An arginine lies beside a cluster of phenylalanines on holo-[acyl-carrier-protein] synthase from Gammaproteobacteria, offering a binder both a charged tip for polar bonds and a long stem to lean against. Further arginines line this mostly helical site, and a loop borders it.

The target sequence is: MIFGIGTDIVRVARMQQDLDRFGERFAERILTANEMQEFRRNAGKANFLARRFAAKEAAVKALGTGFSQGVQLHDIEVAHDAQGKPLLEFRGRAREFMREKSITVSHISLADEQDHAVAFVTLETG

The starting design, a minibinder of 79 residues, is: SGGVAGNYKDPEFQAIYAIFQELESQAYRAASRGDRREKRRILREMERIKRILVSIVPESIRADVREDLEILLALVANI

Co-folded model of the target and the binder:
Amino acid sequence: MIFGIGTDIVRVARMQQDLDRFGERFAERILTANEMQEFRRNAGKANFLARRFAAKEAAVKALGTGFSQGVQLHDIEVAHDAQGKPLLEFRGRAREFMREKSITVSHISLADEQDHAVAFVTLETG
Amino acid sequence: SGGVAGNYKDPEFQAIYAIFQELESQAYRAASRGDRREKRRILREMERIKRILVSIVPESIRADVREDLEILLALVANI
């Protein structure tokens, strides 16, 4: 059963502006430690960050919480399967919330162009 | 994580910081409704609360606390 859906669109230029202003401290506020390792290796840093921010925004929209009720950006990590398909991993308060609501499945799709990144997330109860 | 701001353990600071966090939550809800006017109003309130929070921390962490809160405001502006 579909619990919720979320979508988000992020302007790459805004991510670039915030990276220029605050450096890696800005990225660290969005990204988990694992994601920061990937970010540092990625040549398209603003695009990378826009994709990850869009993913996490879409995820919390699908949860219906936003970044409220203790749910934080670092609670959500974008990972990939062996074929490179994006997956969401939840931890901390986000994971607790999913357990409370019997949410057992998540799906994510990411797309981007030069100027924008887009994420779609669906969440399902078991 | 709360960064430098979230780790400063002063009770008065933490009480006011909780107000800042509730405003973040309200901004995300306004954004999800497409209510741009309300989001802008909340951002202005968050700017005022930031100034209060910055004013009550020791000088030794003030710049770091200010930057941390400005990063959070930038994140909210992006939703």
């Amino acid at each position: 059963m579909i619990f919720g859906i979320g979508t988000d669109i992020v302007r790459v230029a805004r991510m670039q502006q915030d990276l220029d202003r605050f450096g890696e401290r800005f990225a660290e506020r969005i990204l988990t430690a694992n994601e920061m390792q990937e970010f540092r290796r990625n040549a398209g840093k603003a695009n990378f960050l826009a994709r990850r921010f869009a993913a996490k925004e879409a995820a919390v929209k699908a949860l219906g919480t936003g970044f409220s009720q203790g749910v934080q950006l670092h609670d959500i990590e974008v990972a990939h399967d062996a074929q490179g398909k994006p997956l969401l991993e939840f931890r901390g308060r986000a994971r607790e919330f999913m357990r409370e609501k019997s949410i057992t499945v998540s799906h994510i799709s990411l797309a981007d162009e030069q100027d924008h990144a887009v994420a779609f997330v669906t969440l399902e109860t078991g | 994580s709360g960064g430098v701001a979230g780790n400063y353990k002063d009770p008065e600071f933490q009480a006011i910081y909780a107000i800042f966090q509730e405003l973040e939550s309200q901004a995300y809800r306004a954004a999800s409704r497409g209510d741009r006017r309300e989001k802008r109003r909340i951002l202005r309130e968050m700017e005022r609360i930031k100034r209060i929070l910055v004013s009550i921390v020791p000088e030794s962490i003030r710049a770091d606390v200010r930057e941390d809160l400005e990063i959070l405001l930038a994140l909210v502006a992006n939703i």

All structures and binding outcomes described here are computational predictions, not measurements. The starting binder lays its third helix along the site, with I71 and L75 against the target's phenylalanines and that arginine, R29, while its first helix reaches the target loop at F67 and S68. Each mutant carries substitutions in the binder and is compared with the baseline, the best design up to that point.

## Mutant 1: Y28S/N78M

With Y28S/N78M, computed binding goes up. Binder Y28 rests against target E57 and F67 and hydrogen-bonds to E57, whereas serine keeps only F67, bonding to its backbone. At position 78, methionine gives up asparagine's contact with target R14 and its hydrogen bond to D18, but adds F26 to M15 and F53. A flexible nonpolar chain plausibly suits these greasy neighbours, although either substitution could be responsible. Binder S1 loses its backbone bond to target R29. This mutant becomes the baseline.

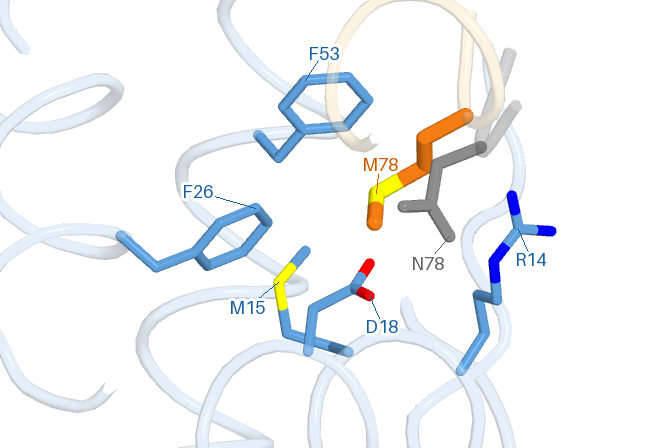
N78M with target R14, M15, D18, F26 and F53, showing the old side chain in gray, the new one in orange and target residues in blue. Dashes in these pictures mark polar contacts in a single prediction; the text goes by what most predictions agree on, which may be fewer bonds.

## Mutant 2: D68Y/A77Y

D68Y/A77Y is expected to be a weaker binder and is set aside. Binder D68 forms salt bridges with target R25 and R29, while tyrosine merely grazes R29. Position 77 hardly reaches target R14 before or after. One possible reading is that charge pairing is lost with no packing to replace it.

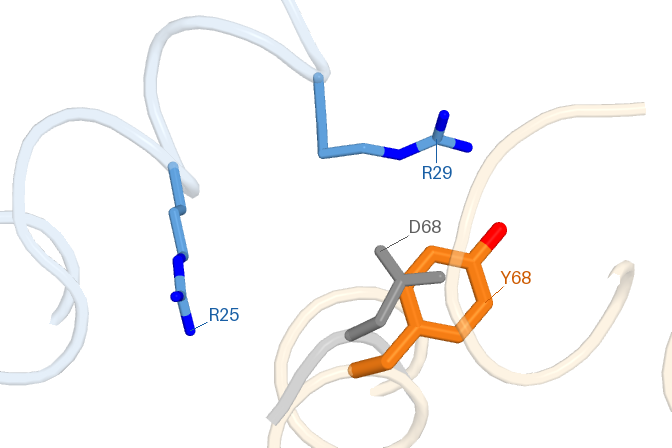
D68Y beside target R25 and R29.

## Mutant 3: S1D/S28M

S1D/S28M leaves computed binding about the same, so the baseline stands. The binder's first residue exchanges a faint contact with target E28 for one with R29. Methionine at 28 still lies against target F67 but loses serine's bond to its backbone, which suggests that this bond is dispensable.

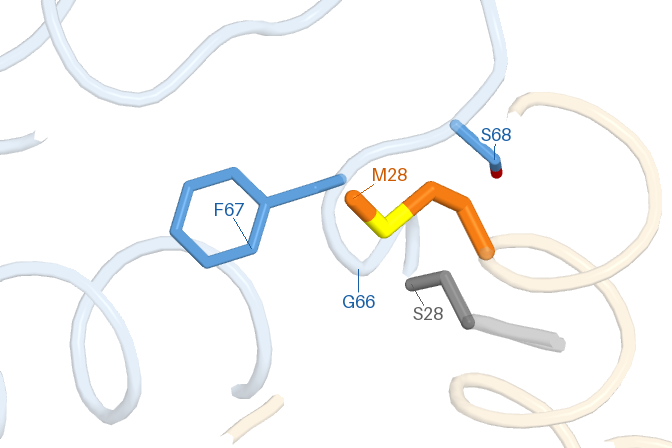
S28M with target G66, F67 and S68.

## Mutant 4: S25N/I71A

Computed binding goes down with S25N/I71A, and neither substitution is kept. Binder I71 nestles among target F22, R25, F26 and R29, of which alanine reaches only F22. Position 25 loses its contact with target S68, and binder E67 loses both its packing and its salt bridge with target R25. An underfilled hydrophobic patch is a likely cause, though S25N may contribute.

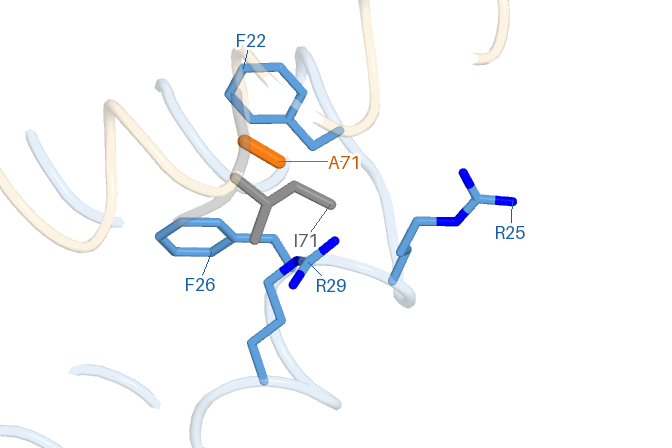
I71A among target F22, R25, F26 and R29.

## Mutant 5: L43Y/L72T

The L43Y/L72T mutant is expected to be a stronger binder and becomes the baseline. Where binder L72 simply rests on target R29, threonine makes a hydrogen bond, a natural pairing of hydroxyl and guanidinium. Binder D68 also gains a backbone hydrogen bond to that arginine. Position 43, in the second helix, has no persistent target contact in either form, but an effect through the binder's own fold cannot be excluded.

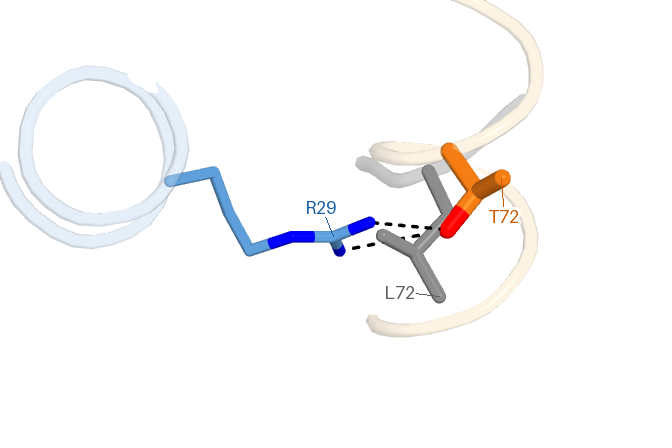
L72T next to target R29.

## Mutant 6: E70L/I71A

E70L/I71A sends computed binding sharply down and is discarded. Leucine at 70 stays against target F22 but cannot keep glutamate's salt bridge with R21, and alanine at 71 lets go of target R25 and F26. Binder E67 turns to pair with target R21, abandoning F22 and R25. The middle of the third helix appears to suffer from losing packing and charge pairing together.

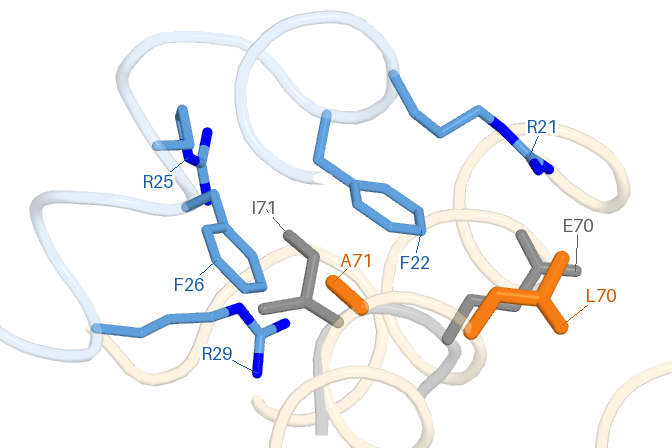
I71A and E70L with target R21, F22, R25, F26 and R29.

## Mutant 7: A74K/A77G

For A74K/A77G, computed binding goes down, and the baseline is retained. Binder A74 sits just within reach of target R14, D18, F22 and F26. Lysine presses against D18 but brings a positive charge near target R21. Glycine at 77, like alanine, only brushes target R14, and it may destabilize the helix. Either effect could matter, as could the lost contacts of binder S25 with target S68 and binder I79 with target F53. New bonds from binder D64 to target R25 do not compensate.

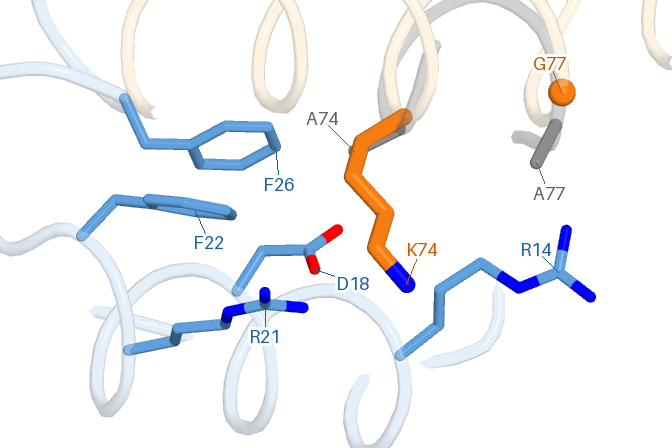
A74K and A77G with target R14, D18, R21, F22 and F26.

## Mutant 8: I71K/I79R

A much weaker binder is expected from I71K/I79R, which is not carried forward. The binder docks differently. Lysine at 71 leaves the patch around target F22 and F26 for F53 and E57, forming a salt bridge with target D8 and a hydrogen bond to the I9 backbone. Arginine at 79 moves the opposite way, onto target F22 and F26, and pairs with D18. Putting charges in place of hydrophobic side chains probably makes the original arrangement unfavorable, although this mutant cannot apportion the effect.

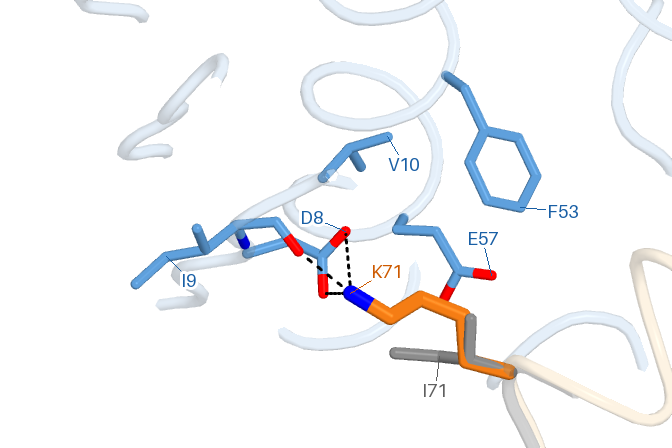
I71K with target D8, I9, V10, F53 and E57, the old binder overlaid on the new pose.

## Mutant 9: A77L/I79V

Computed binding holds steady with A77L/I79V, and the baseline is unchanged. Valine at the binder's C-terminus covers target F53 and E57 as isoleucine does, so a slightly smaller side chain seems sufficient. Residue 77 gains a hydrogen bond to target R14 through its backbone, while binder M78 gains contact with R14 and loses target F26.

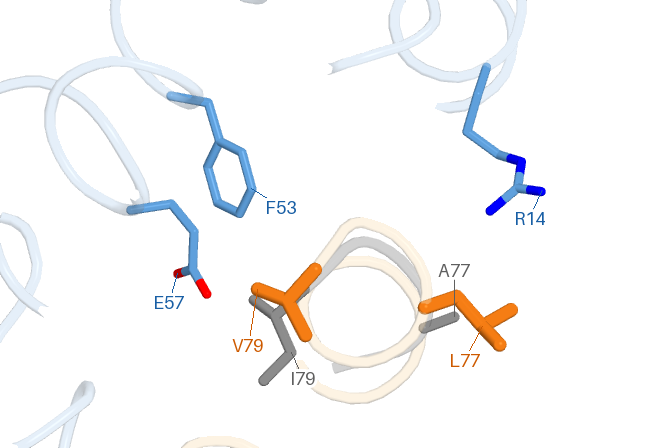
I79V and A77L with target R14, F53 and E57.

## Mutant 10: R29Q/A77W

R29Q/A77W makes no appreciable difference to computed binding and is not adopted. The binder's own R29, in the first helix, lies against target S68, and glutamine adds a hydrogen bond to that contact. Tryptophan at 77 and the neighbouring binder M78 both settle against target R14. These additions at the margins of the site apparently bring little.

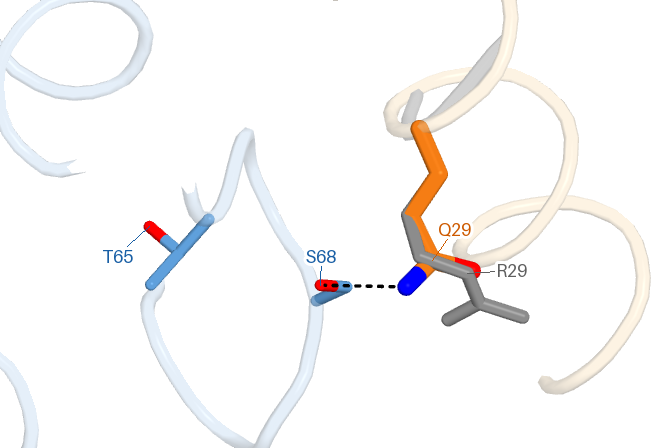
Binder R29Q with target T65 and S68.

## Mutant 11: S25R/D64W

S25R/D64W is expected to bind about as well as the baseline, which stays. Serine at 25 sits against target S68, whereas arginine only skims F67 and S68. Tryptophan at 64 leans on target R25, which aspartate scarcely reaches, and binder D68 gains a salt bridge with target R29. The gains and losses may cancel, or each may be minor.

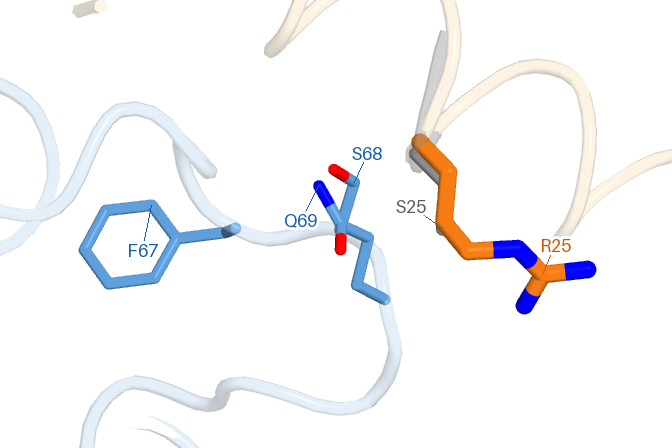
S25R near target F67, S68 and Q69.

## Mutant 12: E70P/A74V

With E70P/A74V, computed binding goes down steeply, and the mutant is dropped. No reliable placement of the binder emerges, so there are no new contacts to interpret. On general grounds, proline would distort the third helix and remove the salt bridge to target R21, while branched valine might crowd the space beside target F22 and F26.

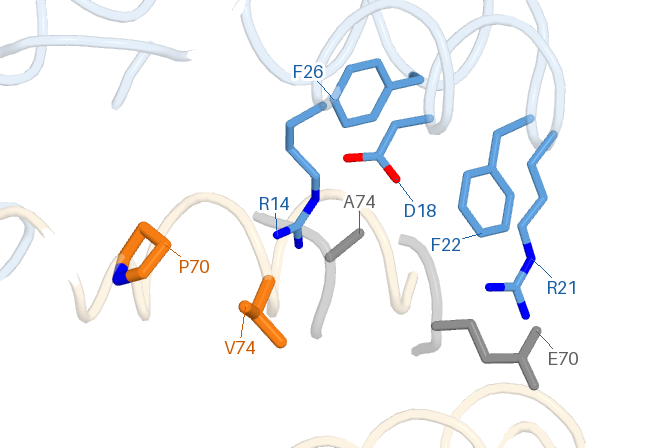
A74V and E70P with target R14, D18, R21, F22 and F26.

## Mutant 13: L75W/M78W

L75W/M78W is expected to be a weaker binder, so the baseline remains. Unlike leucine, tryptophan at 75 misses target F26 and I30, keeping R29 and reaching L73. Tryptophan at 78 retains methionine's partners and adds target V10, R14 and a hydrogen bond to D18. The first helix also changes its hold: binder S25, S28 and R29 lose their packing against the target loop, while binder S32 bonds to that loop's backbone and binder E24 pairs with target R29. The large rings may disturb the overall fit despite the new contacts.

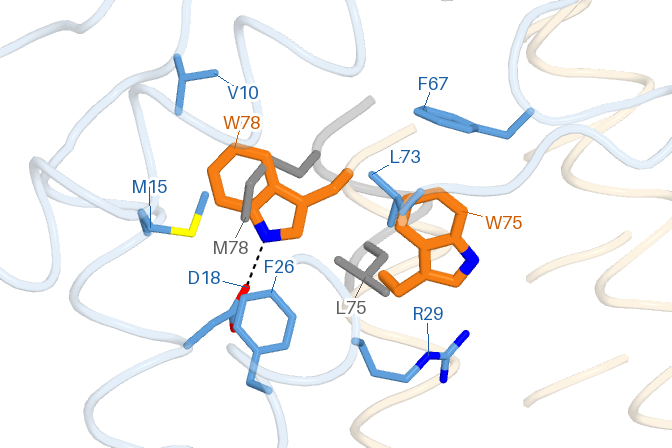
M78W and L75W with target V10, M15, D18, F26, R29, F67 and L73.

## Mutant 14: R29S/D68Q

R29S/D68Q has little effect on computed binding and is not retained. Serine at binder position 29 only grazes target T65 and S68. Glutamine at 68 loses the salt bridge to target R25 and the backbone bond to target R29, which now pairs with binder E24. A negative charge at 68 thus seems unnecessary in this baseline, though the new pairing may mask a cost.

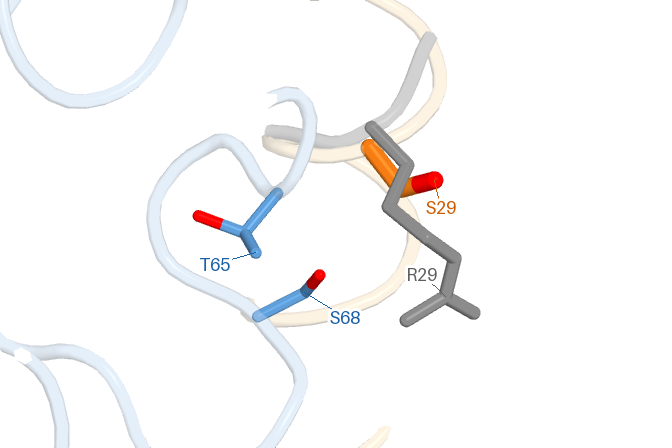
Binder R29S with target T65 and S68.

## Mutant 15: E67A/E70W

Computed binding falls with E67A/E70W, and the baseline keeps its glutamates. Alanine at 67 loses the salt bridge to target R25 and is left almost out of reach of F22. Tryptophan at 70 still covers target F22 but offers R21 no countercharge. Although binder D64 takes up a salt bridge with target R25, the glutamates appear better placed, combining charge pairing with packing along their stems.

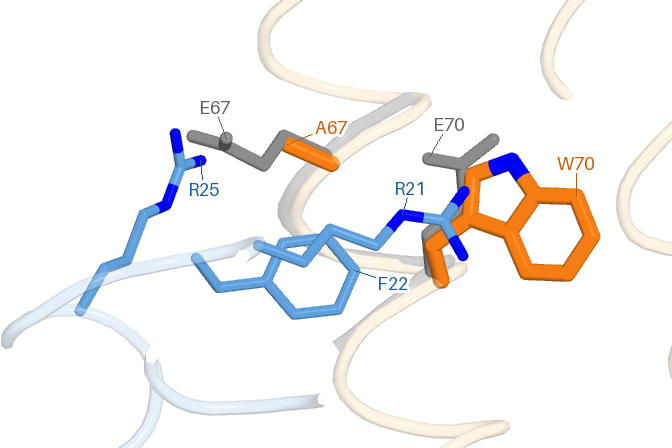
E70W and E67A with target R21, F22 and R25.

## Mutant 16: N7D/I79R

Computed binding is essentially level for N7D/I79R, leaving the baseline in place. Binder position 7, in a loop, has no lasting target contact either way. Arginine at 79 leaves target F53 but lies along E57 and F67 and forms a salt bridge with E57. Its tolerance here points to I71K as the likelier source of the loss in mutant 8.

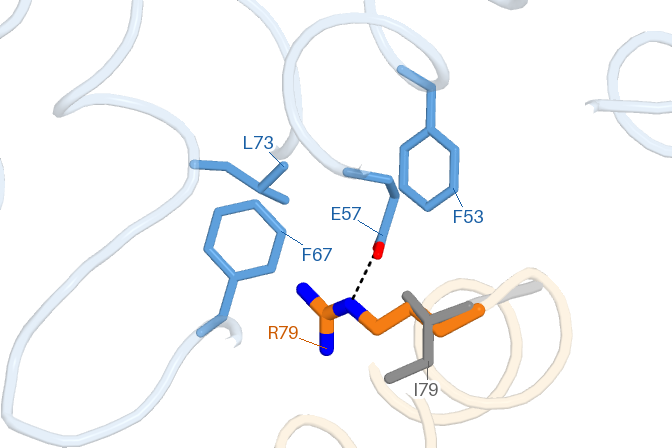
I79R with target F53, E57, F67 and L73.

## Mutant 17: S32D/D68G

S32D/D68G is expected to be neither a stronger nor a weaker binder, and is not kept. Serine and aspartate at 32 both make only glancing contact with target K61 and G66. Glycine at 68 preserves the backbone bond to target R29, and binder D64 takes over the salt bridge to target R25, which may explain the tolerance.

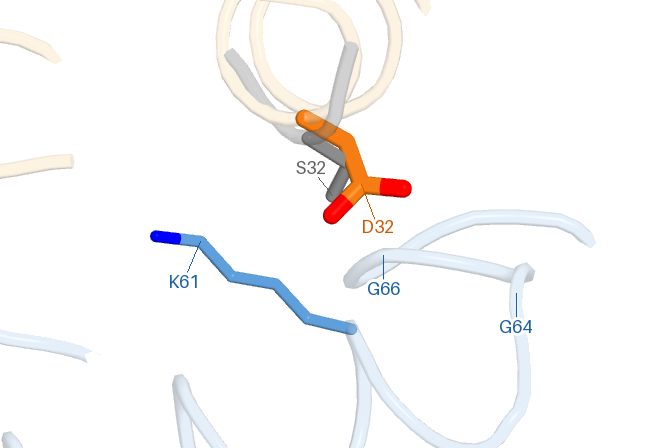
S32D near target K61, G64 and G66.

## Mutant 18: D64E/D68W

With D64E/D68W, computed binding goes up, and both substitutions are kept. Position 64 loses its faint contact with target R25. Tryptophan at 68 gives up the salt bridge to that residue, but keeps the backbone bond to target R29 and now packs against it. A broad indole is a good partner for arginine, and tyrosine, glutamine and glycine achieve no such packing in their mutants. This is a plausible source of the gain, although D68W is not tested apart from D64E.

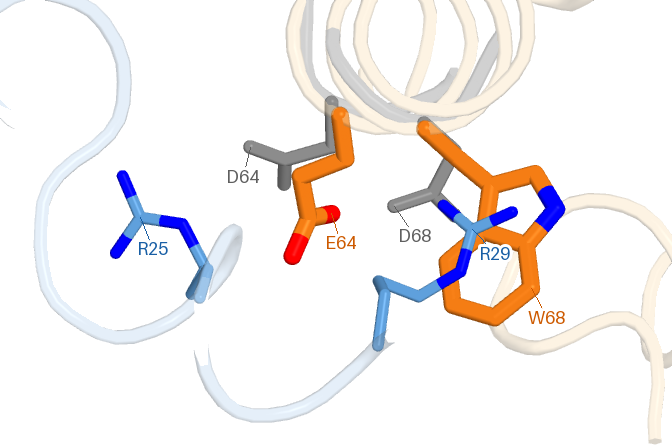
D68W and D64E with target R25 and R29.

## What the target asks of a binder

The best design is mutant 18, which carries Y28S/L43Y/D64E/D68W/L72T/N78M. It is expected to be a far stronger binder than the start, and its interface is predicted with confidence.

Its sequence is: SGGVAGNYKDPEFQAIYAIFQELESQASRAASRGDRREKRRIYREMERIKRILVSIVPESIRAEVREWLEITLALVAMI

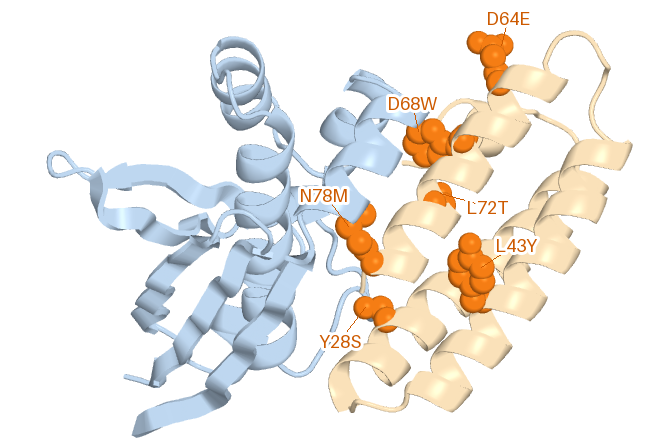
The whole final complex, with the target in pale blue, the binder in pale orange and side chains that differ from the start as orange spheres.

The predictions favor a third helix that presents medium-sized hydrophobic side chains, binder I71, L75 and M78, to the surface formed by target M15, F22, F26, I30 and F53. Alongside them, they favor glutamates at 67 and 70 to pair with target R25 and R21, and a small residue at 74. Target R29 is best served by tryptophan packing from binder position 68 and a threonine hydrogen bond from 72. On the first helix, serine or methionine at 28 suits target F67. Binder positions 25, 29, 32, 64 and 77 appear more permissive, and 79 accepts valine or an arginine that pairs with target E57.

Because the substitutions come in pairs, these assignments remain inferences. With that reservation, the predictions disfavor shrinking or charging binder position 71, removing the glutamates at 67 and 70, placing lysine at 74 near target R21, fitting tryptophans at both 75 and 78, and interrupting the third helix with proline.